# Minibinder variants against an Actinomycetes helix-turn-helix transcriptional regulator

Target, a helix-turn-helix transcriptional regulator from Actinomycetes: MTDSAAERELASAVARRVFATLSTKWALPIIEAIGSGRPRFAEIHRAVDGISYKMLTATLRALEADGIVARHDYRTPGPRVEYTLTTAGADLLRTVHGLCAWSRAHLEELVGQIATAPSPVPPSLGRREHDGLVERPDVSPSSRR

Starting minibinder: SKAERIRSIDYDMIAKLIKIMLKYEDVVENNGDSPEGKKKMRELRVEAKQVLEEYASEIRAVEASN

Modelled complex:
């Protein structure tokens, strides 16, 4: 395997790991809280409604391991831990904001076919075979968890 | 606020679609040619469509509120 091929494989594995973290319930809200000027654990916890301390700790560790968030342990004028977005994390958040704005701007076009299409004849298989879908109650804007 | 609610709905949709995309990739790599894999891929596409439909409904509800 050439050095170039090895580099592409590494980049793909890194991207997949980052996407796996982003696919979890809390990662994007935590990134947003940090990017909005909330560098301390308690501030992030208050900003991300419904998250437990255990889940916030675990998610921050994953984001740090992925290179999206940096953890700083300031010793002067005393112990203080703060989190910031890395350059990659800040660029990622900016990209996500753009994708969300694009999605809202084009929403009617993107889902218009789906919203107006009749269900397939009787099986409605697409709709009735959603056992893999994430339940909506946990992910509503107001939901805690 | 309305803006915070929309942002939460946005992030939830993105996270769900990424999760579906990762599952789809796994099926393609491991089972893509089998009847079981093709069935799973169809199920995942339907799941993604439903995520988008629910997203549209949630956004409209927030935009129609005060």
């Amino acid at each position: 395997m050439t050095d170039s091929a090895a580099e592409r494989e590494l980049a793909s594995a890194v991207a997949r790991r980052v996407f796996a973290t982003l696919s979890t319930k809390w990662a994007l809200p935590i990134i947003e809280a940090i990017g909005s000027g909330r560098p301390r654990f308690a501030e992030i916890h208050r900003a991300v409604d419904g998250i437990s301390y255990k889940m916030l700790t675990a998610t921050l560790r994953a984001l740090e391991a992925d290179g999206i968030v940096a953890r700083h342990d300031y010793r002067t004028p005393g112990p203080r831990v703060e989190y910031t977005l890395t350059t990659a994390g800040a660029d990622l958040l900016r990209t996500v904001h753009g994708l969300c704005a694009w999605s809202r701007a084009h929403l009617e076009e993107l889902v218009g076919q789906i919203a107006t299409a009749p269900s397939p004849v009787p099986p409605s298989l697409g709709r009735r075979e959603h056992d893999g879908l994430v339940e909506r109650p946990d992910v509503s804007p107001s939901s805690r968890r | 606020s309305k803006a915070e609610r929309i942002r939460s709905i946005d992030y939830d949709m993105i996270a769900k679609l990424i999760k579906i995309m990762l599952k789809y990739e796994d099926v393609v790599e491991n089972n893509g040619d089998s009847p079981e894999g093709k069935k799973k891929m169809r199920e995942l596409r339907v799941e993604a469509k439903q995520v988008l439909e629910e997203y549209a409904s949630e956004i409209r509800a927030v935009e129609a509120s005060n």

All structures and binding effects described here are computed, and none is measured.

## 1. D10N and L22M

Are the binder replacements D10N and L22M likely to be harmful to binding?

Prediction: Yes, likely harmful. In the binder's first helix, N10 still touches target C100 but lacks the charge for D10's salt bridge to target R104. M22 keeps leucine's contacts with target F19 and A20 and adds R16. The binder shifts, and its I6, Y11 and I14 lose touch with target R104, H97 and C100, respectively. The missing bridge is a plausible cause, though either replacement could contribute. The parent sequence stays.

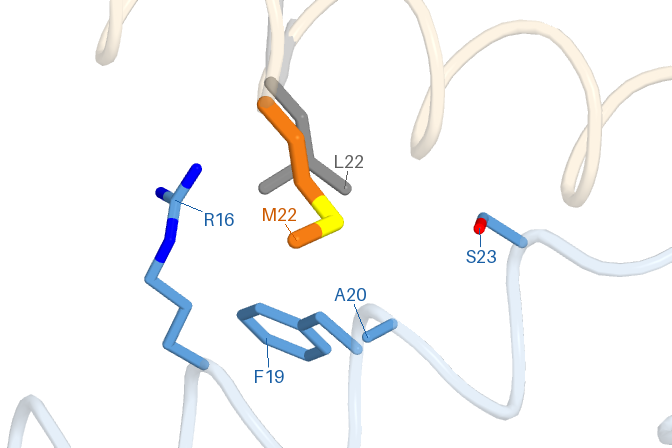
L22M beside target R16, F19, A20 and S23, with the old side chain gray, the new one orange and target residues blue. The close-ups each come from a single predicted structure, whose polar contacts are dashed; a bond that most other predictions lack is treated as absent in the text.

## 2. S8M and Y11W

What impact do S8M and Y11W have on binding strength?

Prediction: Binding strength decreases. Binder Y11 sits among target L28, P29, E32, V96 and H97, hydrogen bonding to E32 and H97. Tryptophan keeps those neighbors and reaches target L93, but loses the hydrogen bonds. M8 grazes target P29, where serine makes no lasting contact. The binder moves, bringing its I14 against target V96, perhaps to accommodate the larger ring. Neither replacement is kept.

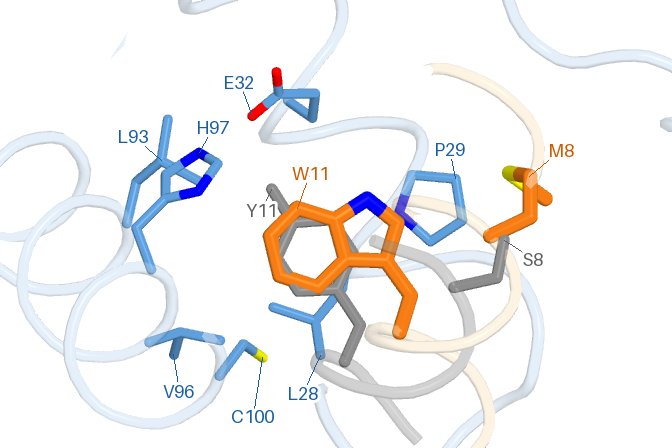
Y11W and S8M with target L28, P29, E32, L93, V96 and H97.

## 3. I9V and M13L

Is the I9V and M13L variant better, worse or a tie?

Prediction: Worse. Both positions lie in the first helix. Neither isoleucine nor valine at 9 holds a contact with the target, and both methionine and leucine at 13 only brush target S103. The contacts do not explain the decline, and the parent sequence stands.

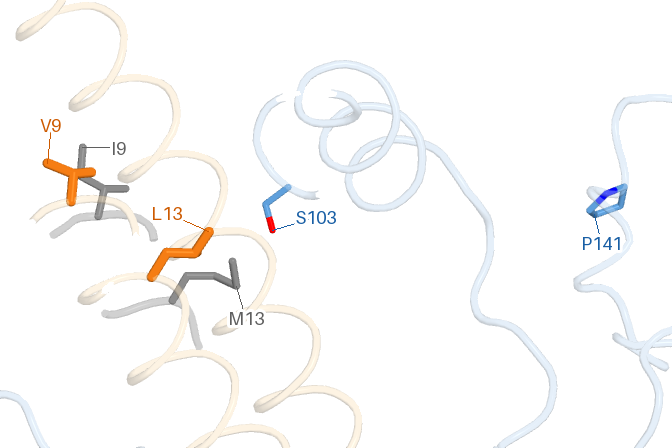
M13L and I9V near target S103 and P141.

## 4. K16W and L22E

Does the binder hold more weakly or more strongly with K16W and L22E?

Prediction: Much more weakly. The variant cannot be placed on the target with confidence, so its contacts are unknown. In the parent sequence, binder K16 has no regular partner, while binder L22 lies against target F19 and A20. Putting a carboxylate on that nonpolar patch is probably costly, although the tryptophan may also matter. Both replacements are dropped.

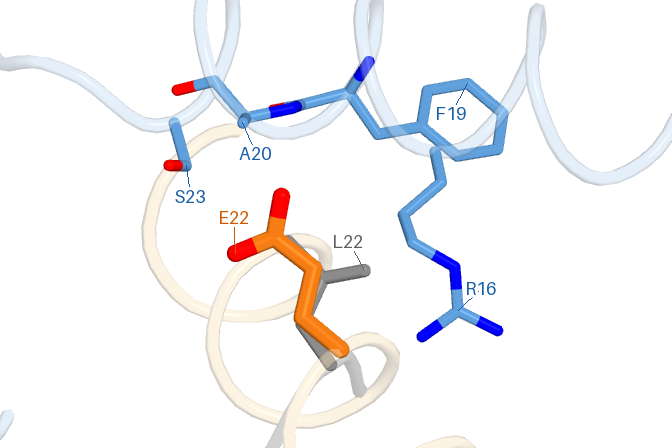
L22E with target R16, F19, A20 and S23.

## 5. Y11L and Q50R

Do Y11L and Q50R improve, impair or maintain binding?

Prediction: They likely maintain it. Binder L11 touches target L28 and E32, giving up tyrosine's hydrogen bonds and its contacts with P29, V96 and H97. Position 50, in the second helix, stays clear of the target. As the binder resettles, its Y55 gains target S103 and its K49 leaves target I114. The tie suggests that neither the ring nor the hydroxyl at 11 is indispensable. The parent sequence is unchanged.

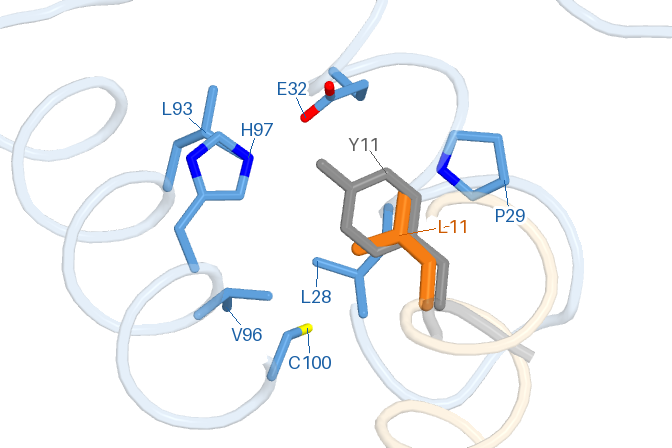
Y11L among target L28, P29, E32, V96 and H97.

## 6. S8M and E54Q

In short, what is the expected effect of S8M and E54Q on binding?

Prediction: Essentially no effect. Binder M8 now rests against target P29, while position 54 has no partner as either glutamate or glutamine. The binder shifts and its K49 loses target I114. Since S8M is tolerated here, Y11W becomes the likelier cause of the decline in variant 2. Nothing is carried forward.

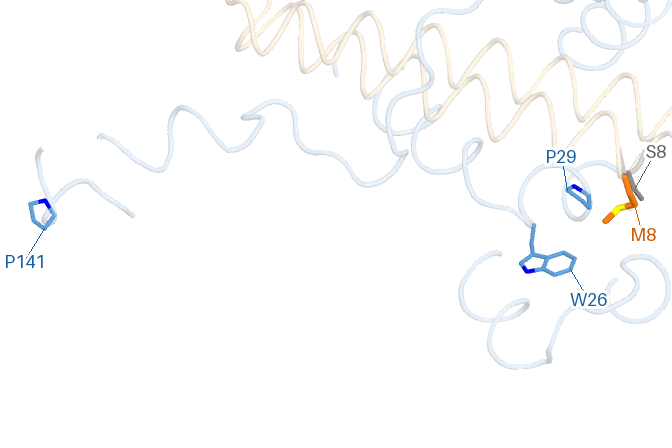
S8M near target W26, P29 and P141.

## 7. M21L and E47Q

Are M21L and E47Q likely to harm binding?

Prediction: No, likely neutral. Binder M21 touches target F19, and the shorter leucine loses that contact. Position 47 in the second helix has no persistent partner before or after. The methionine's contact therefore seems dispensable, but the variant offers no gain and the parent sequence remains.

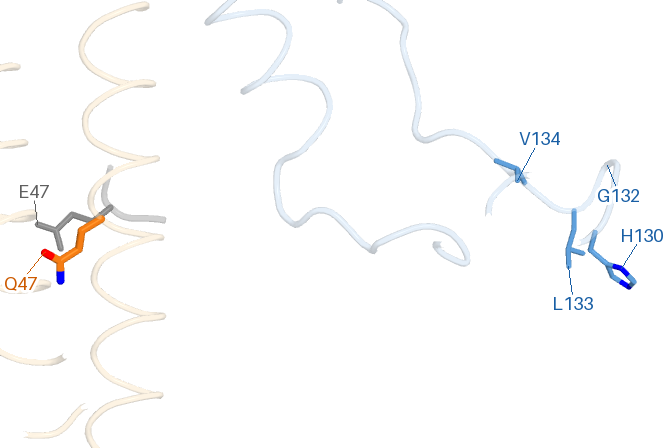
E47Q with target H130, G132, L133 and V134.

## 8. D12E and K49F

How do D12E and K49F affect binding strength?

Prediction: Binding strength is about the same. Binder K49 leans on target I114, whereas phenylalanine only skims it, so the more hydrophobic side chain brings no closer fit. D12E preserves the negative charge at a position that does not engage the target. Neither is adopted.

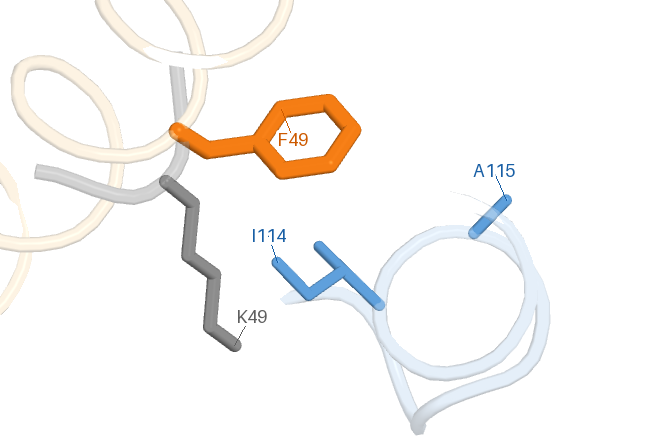
K49F beside target I114 and A115.

## 9. D12K and Y55M

Which tag fits the D12K and Y55M variant: better, worse or tie?

Prediction: Worse. In the second helix, M55 touches target L107 as tyrosine does, but the binder sits differently. A flexible chain may cover this surface less well than a flat ring. Binder position 12 remains out of contact, yet its charge reversal could also play a part. The parent sequence is retained.

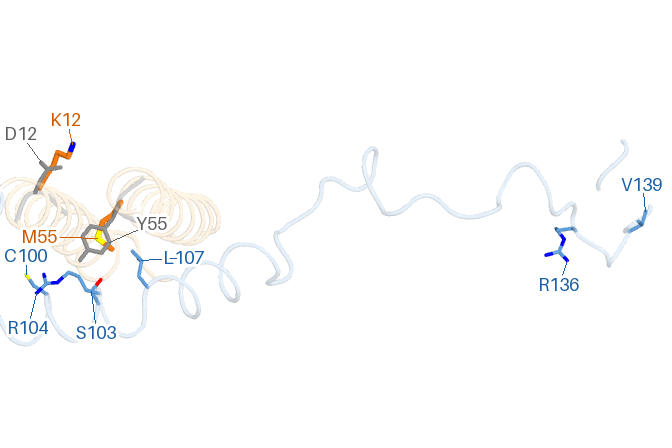
Y55M and D12K with target C100, S103, R104 and L107.

## 10. L22K and E47L

Is binding weaker or stronger with L22K and E47L?

Prediction: Far weaker. No reliable bound arrangement emerges. Binder E47 has no stable target contact to lose, which points toward the replacement of L22, the binder residue covering target F19 and A20. Variants with either charge at 22 now fare very poorly, suggesting that this patch needs a nonpolar partner, although each carries a second replacement. The variant is set aside.

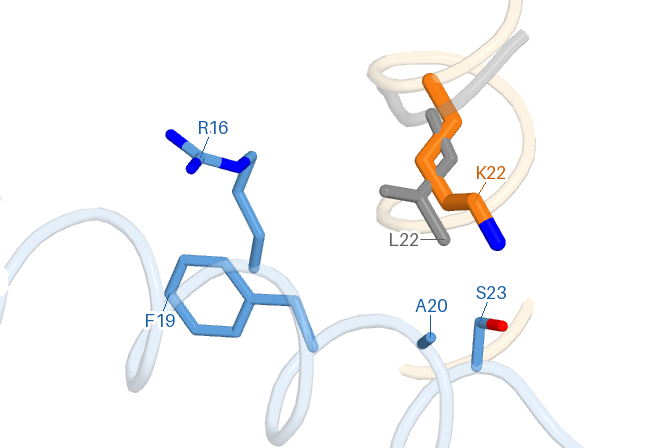
L22K with target R16, F19, A20 and S23.

## 11. Y11F and I14V

Are Y11F and I14V estimated to improve, impair or maintain binding?

Prediction: They likely improve it. Binder F11 keeps tyrosine's contacts with target L28, P29, E32, V96 and H97, without the hydrogen bonds. The smaller V14 retains target L28 but gives up L99 and C100. Phenylalanine may fill this largely nonpolar site without the cost of burying a hydroxyl, or valine may ease crowding next door. Their contributions cannot be separated, and both enter the new parent sequence.

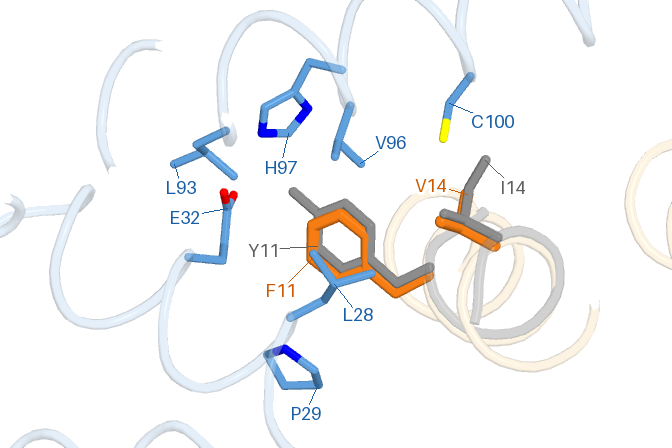
Y11F and I14V among target L28, P29, E32, V96, H97 and C100.

## 12. D10E and F11M

Briefly, what are D10E and F11M expected to do to binding?

Prediction: Diminish it greatly. Binder E10 preserves the contact with target C100 and the salt bridge to R104. M11 keeps target L28, P29 and V96 but loses E32 and H97. Binder V14 gains target V96, while binder I6 leaves target R104. Methionine may fit the site poorly, but leucine's earlier tie argues against blaming ring loss alone, and the longer acid at 10 may also be at fault. The parent sequence keeps D10 and F11.

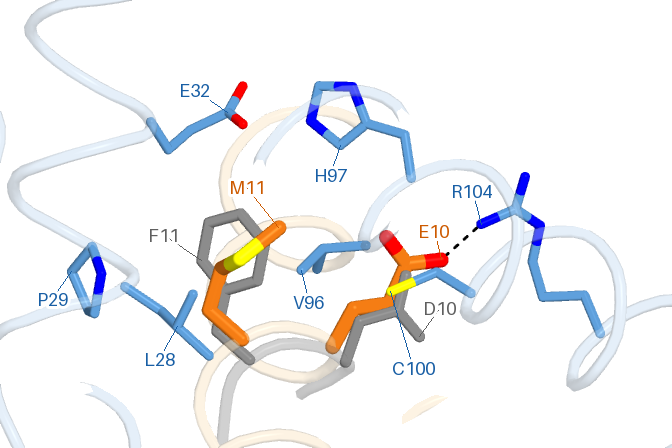
F11M and D10E with target L28, P29, E32, V96, H97, C100 and R104.

## 13. M13L and K19T

Are M13L and K19T likely to damage binding?

Prediction: Yes, likely very harmful. Binder K19 lies along target S23, which the short threonine scarcely reaches. Position 13 again only grazes target S103. Threonine's lower helix propensity could add to the cost, but M13L also appears in the weaker variant 3, so K19T cannot take all the blame. These small contact changes do not fully explain so large a drop. Neither replacement stays.

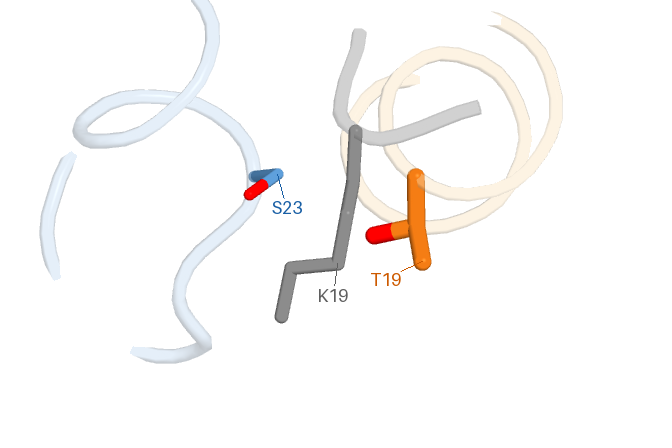
K19T beside target S23.

## 14. E53L and Y55W

What is the impact of E53L and Y55W on binding strength?

Prediction: Binding strength increases. Both lie in the second helix. Binder E53 has no lasting partner, whereas leucine meets target I114, pairing nonpolar side chains. W55 keeps tyrosine's contact with target L107 and extends over S103 and R104. Broader coverage of this target helix plausibly explains the gain and fits methionine's poorer showing at 55, though neither replacement is tested alone. Both join the parent sequence.

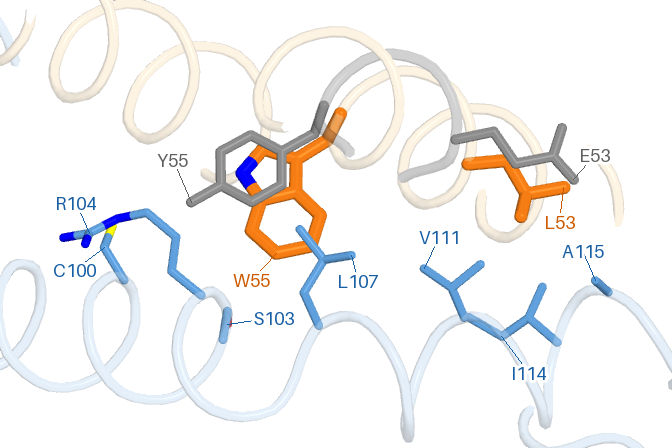
Y55W and E53L with target S103, R104, L107, V111 and I114.

## 15. R7M and E63R

Does the R7M and E63R variant count as better, worse or a tie?

Prediction: A tie. Binder M7 gives up arginine's salt bridge to target E32, but still touches that residue and adds target H97. Near the end of the second helix, R63 hydrogen bonds to the backbone of target R104, where glutamate has no steady partner. The binder shifts, and gains and losses may cancel. The parent sequence carries on.

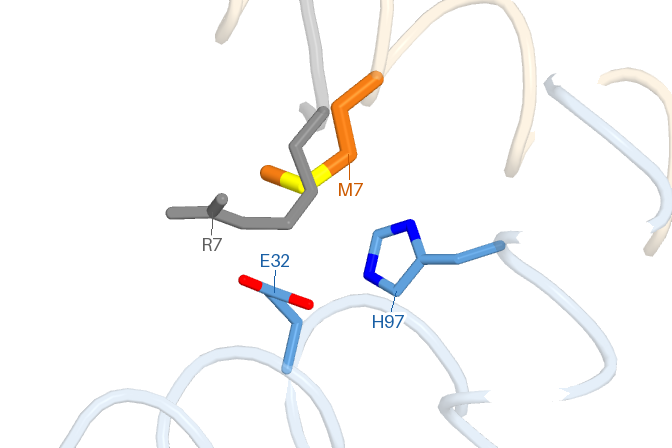
R7M next to target E32 and H97.

## 16. E4K and L52I

Weaker or stronger: the binder with E4K and L52I?

Prediction: Neither. Binder K4 forms a salt bridge with target D49, which glutamate cannot do, and I52 touches target I114 just as leucine does. Binder R7 also gains target H97, and binder L53 gains target V111. These additions bring no clear benefit, perhaps because the bridge is peripheral and competes with water. The replacements are not retained.

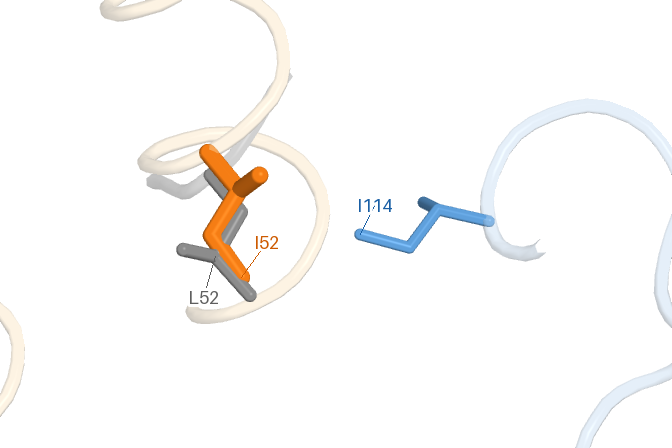
L52I against target I114.

## The resulting design

The best design overall comes from variant 14 and carries Y11F, I14V, E53L and Y55W. It is predicted to bind far better than the starting minibinder, with a confidently modelled interface.

Final sequence: SKAERIRSIDFDMVAKLIKIMLKYEDVVENNGDSPEGKKKMRELRVEAKQVLLEWASEIRAVEASN

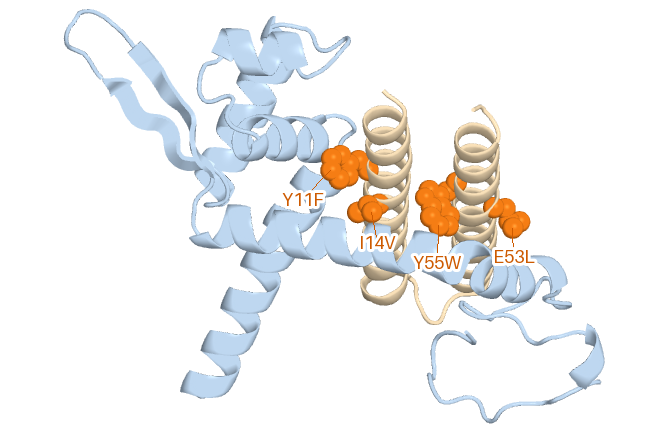
The whole final complex, with the target pale blue, the binder pale orange and the side chains that differ from the start as orange spheres.

## What this target wants from a binder

Along the first helix, the predictions favor phenylalanine at binder position 11, among target L28, P29, E32, V96 and H97, paired with valine at 14. They also favor keeping binder L22 over target F19 and A20, K19 beside target S23, and D10 bridging target R104. Binder I18 against target F19, L22 and S23, and the salt bridges from binder E25 and D26 to target R16, complete this face but are untested.

Along the second helix, they favor tryptophan at 55, across target S103, R104 and L107, together with leucine at 53 against target I114. Binder L52, A56 and I59 extend this nonpolar strip, and binder R60 bridges to target E108.

The predictions discourage a charge or methionine at binder position 22, tryptophan or methionine at 11, asparagine or glutamate at 10, leucine at 13, threonine at 19 and methionine at 55. Each warning rests on paired replacements, so individual blame is uncertain. Extra contacts at the margins, as from binder K4, M8 or R63, come with no predicted gain.